# Design review: a minibinder for a Xanthobacter DUF1048 protein

The binder covers a mixed surface on the DUF1048 domain-containing protein from Xanthobacter. Target helices present an aromatic patch flanked by lysines and a nonpolar strip edged with glutamates, while a neighboring loop offers more aromatic rings, an aspartate and exposed glycine backbone. Every structure here is predicted, and every binding outcome is inferred from those structures rather than measured.

Target sequence: MSSEMQERIARAIWESRNGKPAPDKYWAHQVKALRELADEFPEYPLGGDGVSDAFRDALAVMKAMREPTPEMEKTGDGFIDFGSDFTETWRAALDAEITLAEGGSRDRD

Starting binder, 71 residues: SDEELAEWQIIAIRNNPNSLRDLRRYIREFEELAEKADGGGLSEEEKEEKERLGRIIKIVSKLVFPPAFLD

The predicted pose of the binder on its target:
Amino acid sequence: MSSEMQERIARAIWESRNGKPAPDKYWAHQVKALRELADEFPEYPLGGDGVSDAFRDALAVMKAMREPTPEMEKTGDGFIDFGSDFTETWRAALDAEITLAEGGSRDRD
Amino acid sequence: SDEELAEWQIIAIRNNPNSLRDLRRYIREFEELAEKADGGGLSEEEKEEKERLGRIIKIVSKLVFPPAFLD
Repeated sequence: MSSEMQERIARAIWESRNGKPAPDKYWAHQVKALRELADEFPEYPLGGDGVSDAFRDALAVMKAMREPTPEMEKTGDGFIDFGSDFTETWRAALDAEITLAEGGSRDRD
Repeated sequence: SDEELAEWQIIAIRNNPNSLRDLRRYIREFEELAEKADGGGLSEEEKEEKERLGRIIKIVSKLVFPPAFLD
């Protein structure tokens, strides 16, 4: 079983590890096969395979992201104070951390 | 293209080493039961295991050998 966010993150992890985007049909096929396997053979050991490992790791990422950083909270509080909706606030909070991470990469020379 | 298809098949095999190992074992076990069925027949327990192996082989094969969707 997986959520929409878990699958998005799993796909991003898989593509990062493989150095290329997954075609939509390949990804859909793998997800369907894993779901069928989990439904019919719940005792089948999942792990050590690229797509199933990506799903496991995506869940761990989601759990780590549950608590916002102080930077995310500061940014989000500012958007809430100006009456921004949830979507704008969510994006702004994440962008604050993404910008910090990309700024560190861009400073490399 | 044929080159792009072959690349994706290789990627699928490399990405599913544990499933490939399991698939090889399941197929070997299935074939052993099929040979026994041809020779002297199977017990009820052996018939159930062969059927189970057939079902899991079908699903796990989808992980290891994806269809050619890349054109």

The binder's first helix lies against target W14, K20 and Y26. Its second meets the target loop from Y44 to D49, its third crosses target A33, L34, L37 and F41, and its tail reaches target K25 and H29. All changes are in the binder, and each variant is built from and compared with the current lead, initially the starting design.

## Variant 1: R55V and F69A

With R55V and F69A, computed binding goes down. In the third helix, valine still rests against target F41 but cannot form arginine's salt bridge to target E40. In the tail, alanine gives up phenylalanine's contact with target K25. Either loss could be responsible.

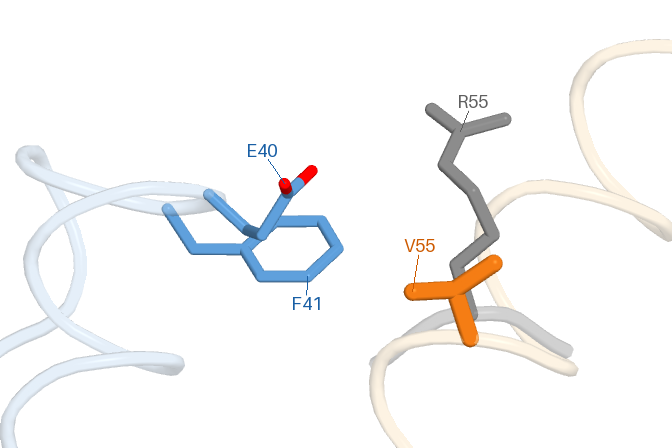
R55V beside target E40 and F41, with the old side chain gray, the new one orange and target residues blue. Here and below, any dashes link polar atoms that lie close in one sampled model; the text follows the consensus of the predictions, so the two can differ.

## Variant 2: N16A and L63R

The predicted effect of N16A with L63R is strongly negative. Binder L63 sits against target A33 and L34, whereas arginine reaches along target L37 to bond with D49 and S52. Alanine at loop position 16 nearly loses target D49. Placing a charge in a nonpolar site plausibly costs more than the new salt bridge returns, though N16A may contribute.

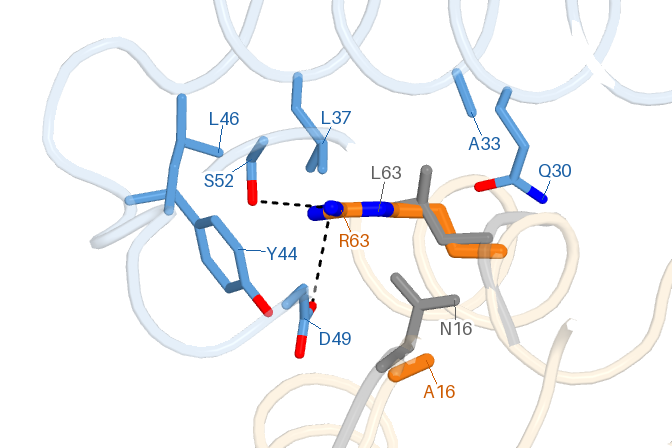
L63R and N16A among target A33, L37, D49 and S52.

## Variant 3: L63I and F69Y

L63I and F69Y leave predicted binding about the same. Isoleucine preserves the nonpolar contact with target A33 and L34, and its backbone hydrogen-bonds to target Q30. Tyrosine lets go of target K25, but binder L70 moves against target K25 and Y26, perhaps compensating.

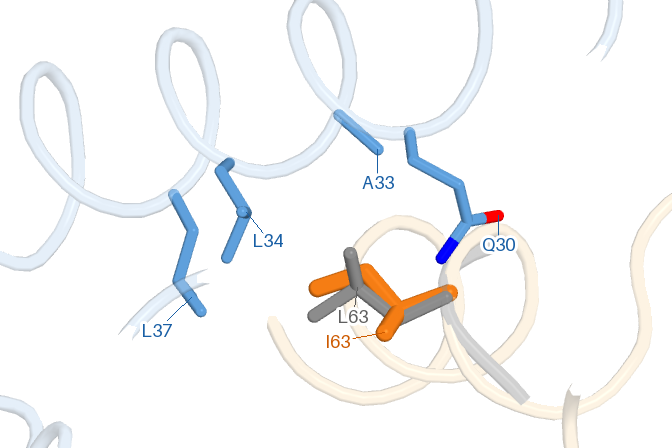
L63I beside target Q30, A33, L34 and L37.

## Variant 4: N15Q and V60T

Computed binding goes down sharply with N15Q and V60T. At the end of the first helix, glutamine retains asparagine's hydrogen bonds to target W14, N18 and G50. In the third, threonine loses valine's contact with target L37 and only grazes target Y44. A hydroxyl in this nonpolar spot may be costly, as may the longer side chain at 15, but the two are not separated.

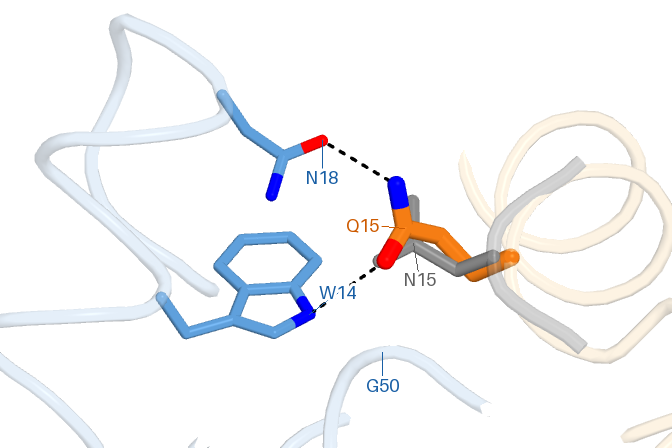
N15Q beside target W14, N18 and G50.

## Variant 5: K62A and F69Y

For K62A with F69Y, the predicted effect is roughly neutral. Alanine keeps the backbone hydrogen bond to target H29 but loses lysine's packing there and its salt bridge to target E36. Binder L70 again takes over from position 69 at target K25. The E36 salt bridge appears dispensable.

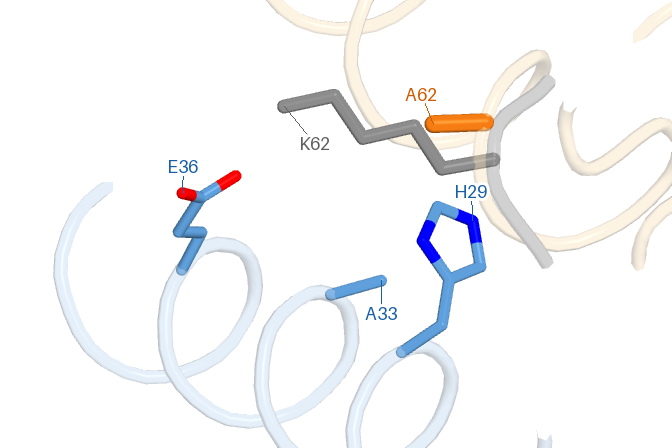
K62A near target H29, A33 and E36.

## Variant 6: N15S and N18S

Predicted binding is essentially unchanged by N15S and N18S. Binder S15 keeps the backbone bond to target G50 while losing the hydrogen bonds to target W14 and N18, which suggests that these add little. Binder S18, in the second helix, reproduces asparagine's contacts with target G47, G48 and D49.

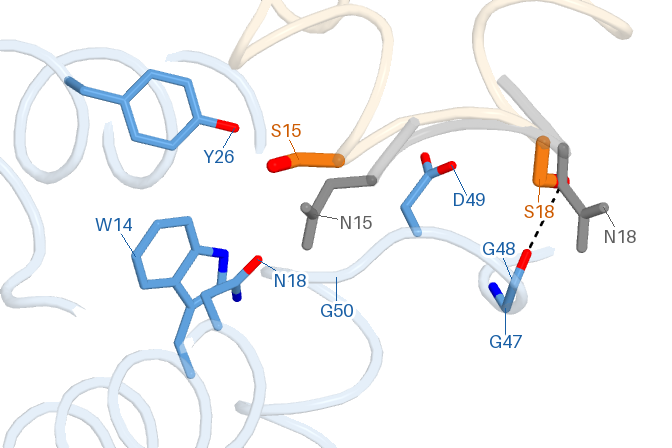
Binder N15S and N18S with target W14, N18 and G47 through G50.

## Variant 7: N15P

N15P alone greatly reduces predicted binding. The model cannot place this binder reliably, so its contacts are unknown. Proline lacks an amide hydrogen and constrains the backbone, which could distort the helix end where asparagine pairs with the backbone of target G50.

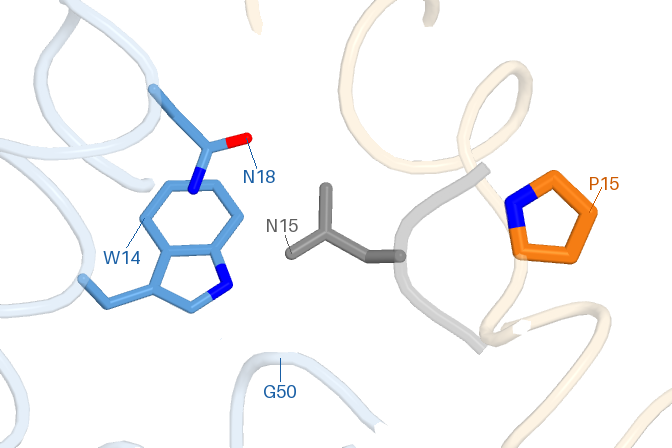
N15P laid onto the earlier design's pose, near target W14, N18 and G50.

## Variant 8: S19H and R55F

Together, S19H and R55F have a large negative predicted effect. No dependable bound arrangement emerges. In the current lead, the small binder S19 hydrogen-bonds to target Y44 and D49, so histidine may crowd that loop. Phenylalanine also removes the charge facing target E40, and neither change can be singled out.

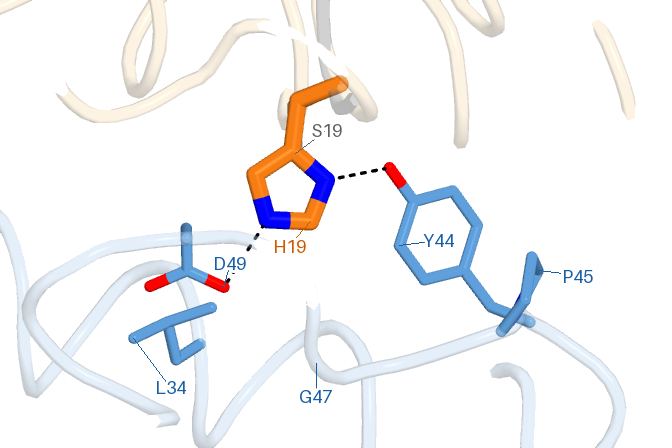
S19H among target L34, Y44, P45, G47 and D49.

## Variant 9: N18H

Computed binding holds about level with N18H. Histidine keeps asparagine's hydrogen bonds to target G47 and D49 and its contact with G48, adding some packing against G47. This position seems to accept polar side chains of different sizes. The starting design remains the current lead.

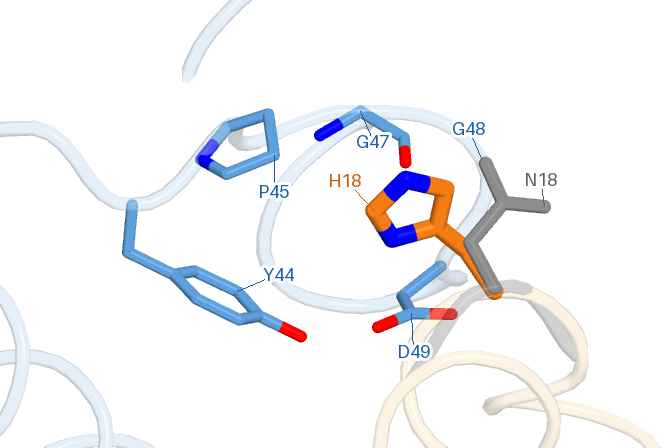
Binder N18H beside target G47, G48 and D49.

## Variant 10: W8I and L70I

With W8I and L70I, computed binding goes up. In the first helix, tryptophan spreads across target W14, K20, A22, P23 and Y26, while isoleucine touches only target Y26. However, binder I11 now also reaches target P23 and Y26, and binder E4 forms a salt bridge to target K25. In the tail, I70 settles against target K25 and H29, where leucine has no lasting contact.

The smaller residue at 8 may let the helix seat better, the tail may gain an anchor, or both. Both changes carry forward into the current lead.

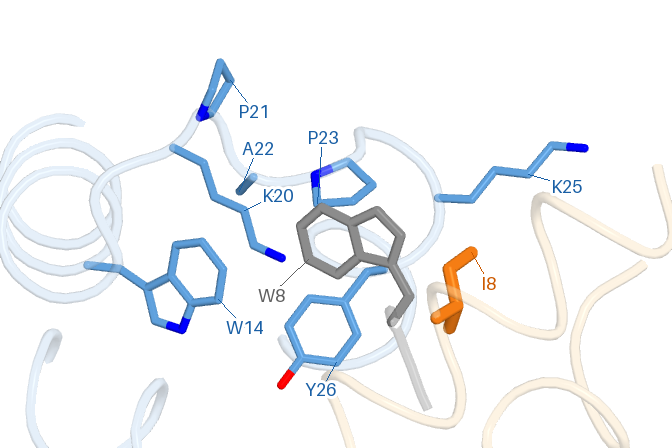
W8I against target W14, K20, P23, K25 and Y26.

## Variant 11: N15D

Predicted binding is improved by N15D. Aspartate keeps the contacts with target W14 and G50, and trades the hydrogen bond to target N18 for hydrogen bonding and packing with target Y26. Binder N16 also gains a bond to that tyrosine.

A carboxylate is a good acceptor for the tryptophan NH and tyrosine hydroxyl, which probably explains the gain from a side chain of nearly the same size. D15 joins I8 and I70 in the current lead.

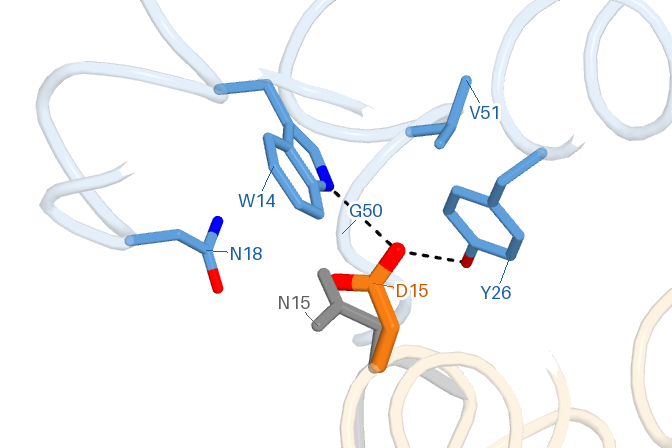
N15D among target W14, N18, Y26 and G50.

## Variant 12: S19A and L63I

S19A with L63I makes little difference to computed binding. Alanine loses serine's side-chain hydrogen bond to target D49 but keeps the backbone one, and binder N16 slips off that aspartate. Isoleucine exchanges leucine's packing against target Q30, A33 and L34 for a backbone bond to Q30. The serine hydroxyl looks unnecessary here.

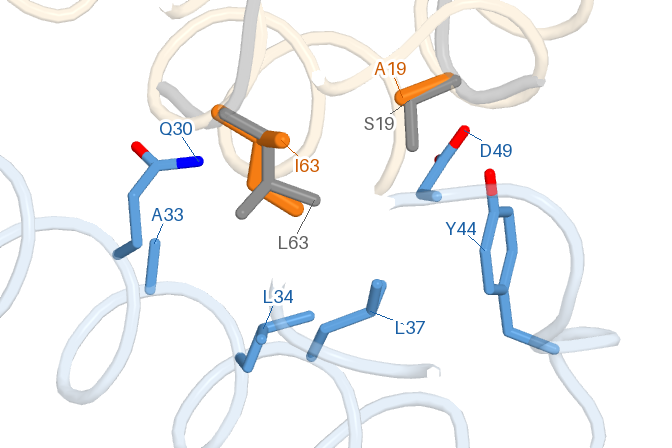
L63I and S19A with target Q30, A33, L34, Y44 and D49.

## Variant 13: K47R and L63I

The predicted effect of K47R and L63I is about neutral. Position 47, in the third helix, makes no persistent target contact with either side chain. Isoleucine again swaps packing for the backbone bond to target Q30, and binder I59 loses touch with target E36.

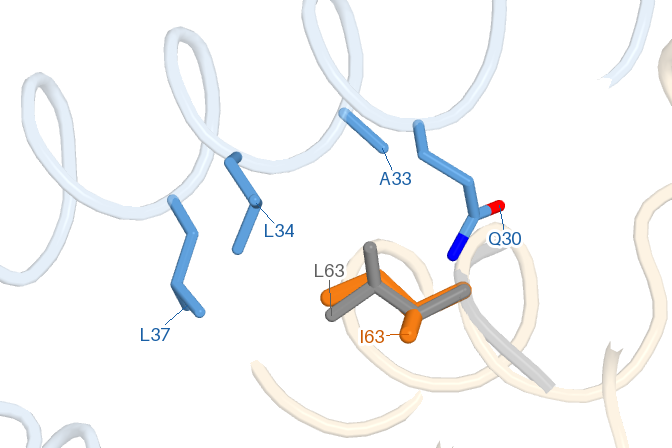
L63I near target Q30, A33, L34 and L37.

## Variant 14: L63I

On its own, L63I leaves predicted binding practically unchanged. The same exchange recurs, with packing against target Q30, A33 and L34 lost and the backbone bond gained. The two may offset each other, and the current lead keeps leucine.

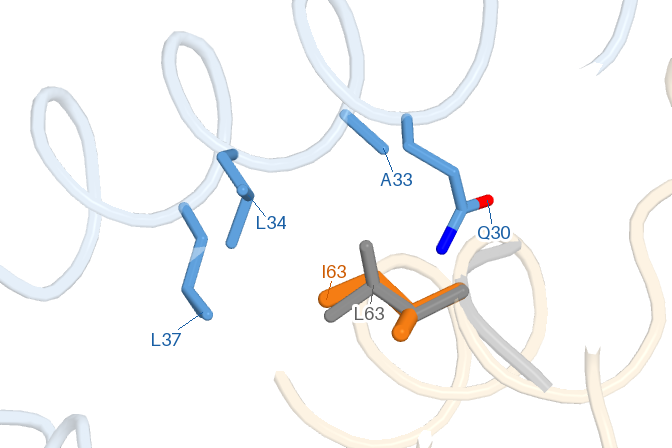
L63I with target Q30, A33, L34 and L37 around it.

## Variant 15: F69Y

Computed binding stays much the same with F69Y. Phenylalanine only brushes target H29 in the current lead, and tyrosine lies against it more fully. The added tail contact brings no evident benefit.

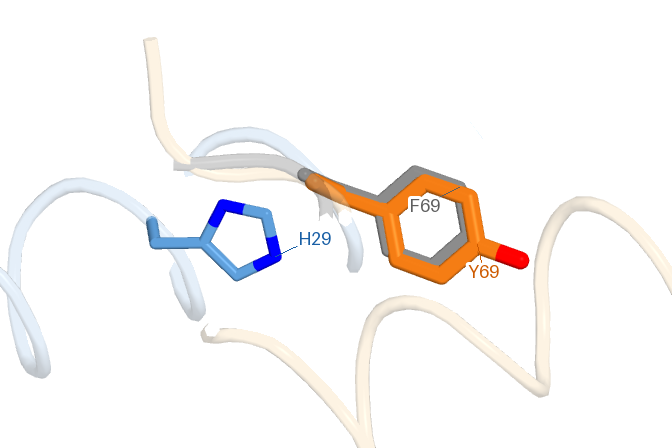
F69Y beside target H29.

## Variant 16: D15E and K47A

D15E and K47A reduce predicted binding. Glutamate holds on to target W14 and G50 but loses target Y26. Binder E7 gains a salt bridge to target K20, while binder R14 brings a like charge close to that lysine. Position 47 remains off the interface, making D15E the likelier cause.

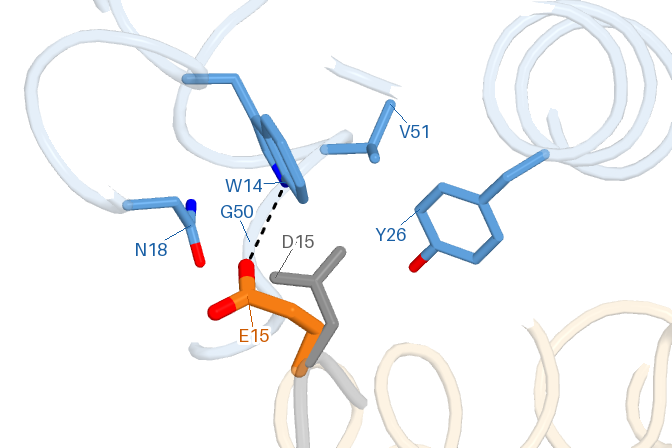
D15E among target W14, N18, Y26 and G50.

## Variant 17: R55H

R55H has no appreciable predicted effect. Histidine stays against target F41 and gives up the salt bridge to target E40. Losing that bridge is therefore unlikely, by itself, to explain the declines in the variants containing R55V or R55F.

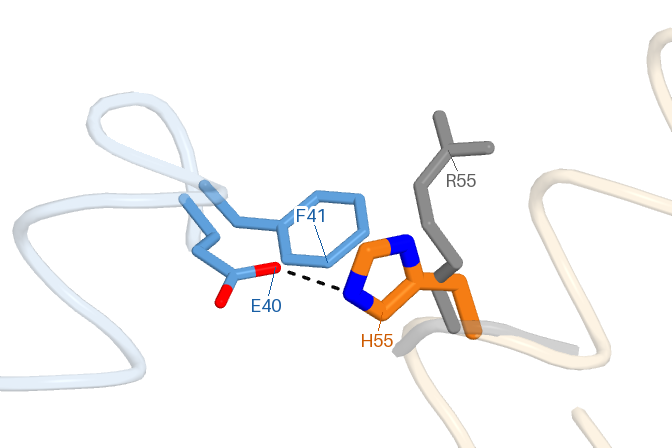
R55H next to target E40 and F41.

## Variant 18: D15E

With D15E alone, computed binding goes down, so this change is enough without K47A. Hydrogen bonding and packing with target Y26 disappear again, and binder R14 again approaches target K20. Since the charge is conserved, the extra methylene probably pushes the carboxylate past the spot where it can engage both target W14 and Y26.

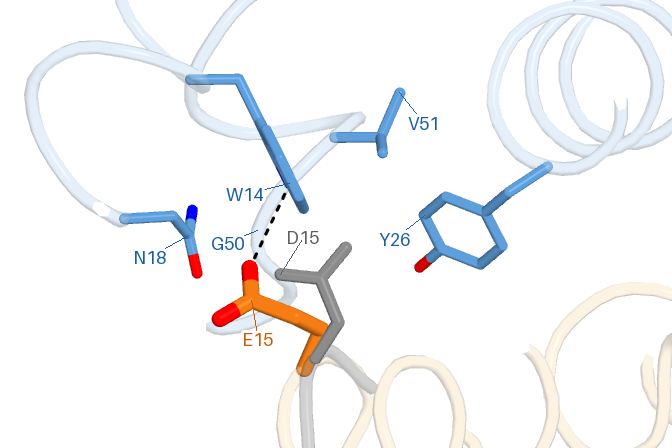
D15E beside target W14, Y26, G50 and V51.

## Variant 19: D22A

Predicted binding is about unchanged by D22A. In the second helix, alanine loses aspartate's hydrogen bond and most of its contact with target Y44, and binder P66 leaves target Y26. Other contacts may compensate: binder S19 bonds to target Y44, binder V60 regains target L37, and binder N18 rests against target G47.

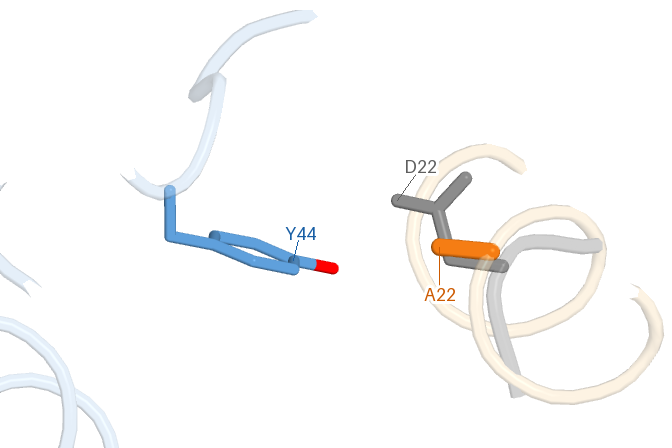
D22A beside target Y44.

## The resulting design: W8I, N15D and L70I

The best design overall is variant 11. Its predicted binding is greatly improved over the start, and its interface is modelled with confidence.

Final sequence: SDEELAEIQIIAIRDNPNSLRDLRRYIREFEELAEKADGGGLSEEEKEEKERLGRIIKIVSKLVFPPAFID

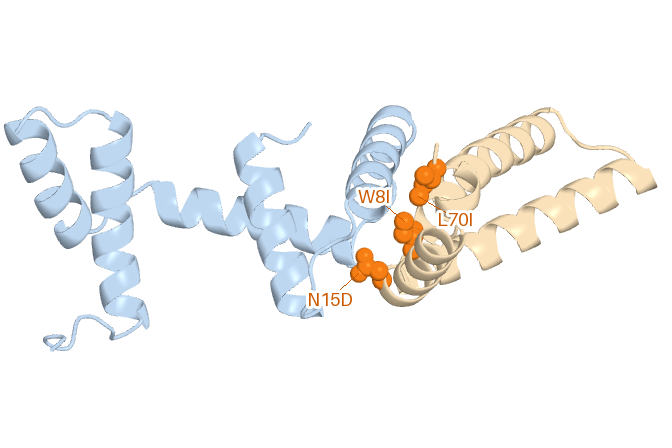
The whole final complex, with the target pale blue, the binder pale orange and the side chains changed by W8I, N15D and L70I as orange spheres.

## What this target wants from a binder

The predictions most clearly favor aspartate at binder position 15, a short acceptor that engages target W14 and Y26 while its backbone pairs with target G50. They also favor isoleucines at 8 and 70, tested only together, with binder I11 covering the aromatic patch and E4 pairing with target K25.

In the third helix, binder I56, I59, V60 and L63 provide nonpolar cover for target A33, L34, L37, F41 and Y44, although 56 and 59 are never varied. Leucine and isoleucine serve about equally at 63. Against the target's glycine-rich loop, the models accept asparagine, serine or histidine at binder position 18, and small residues, serine or alanine, at 19. The salt bridges from binder R55 and K62 and the hydrogen bond from D22 each appear dispensable.

The predictions argue directly against proline or glutamate at 15. Arginine at 63, threonine at 60, glutamine at 15 and histidine at 19 also warrant caution, as do valine and phenylalanine at 55 and alanine at 16 or 69, though each is seen only alongside a second change.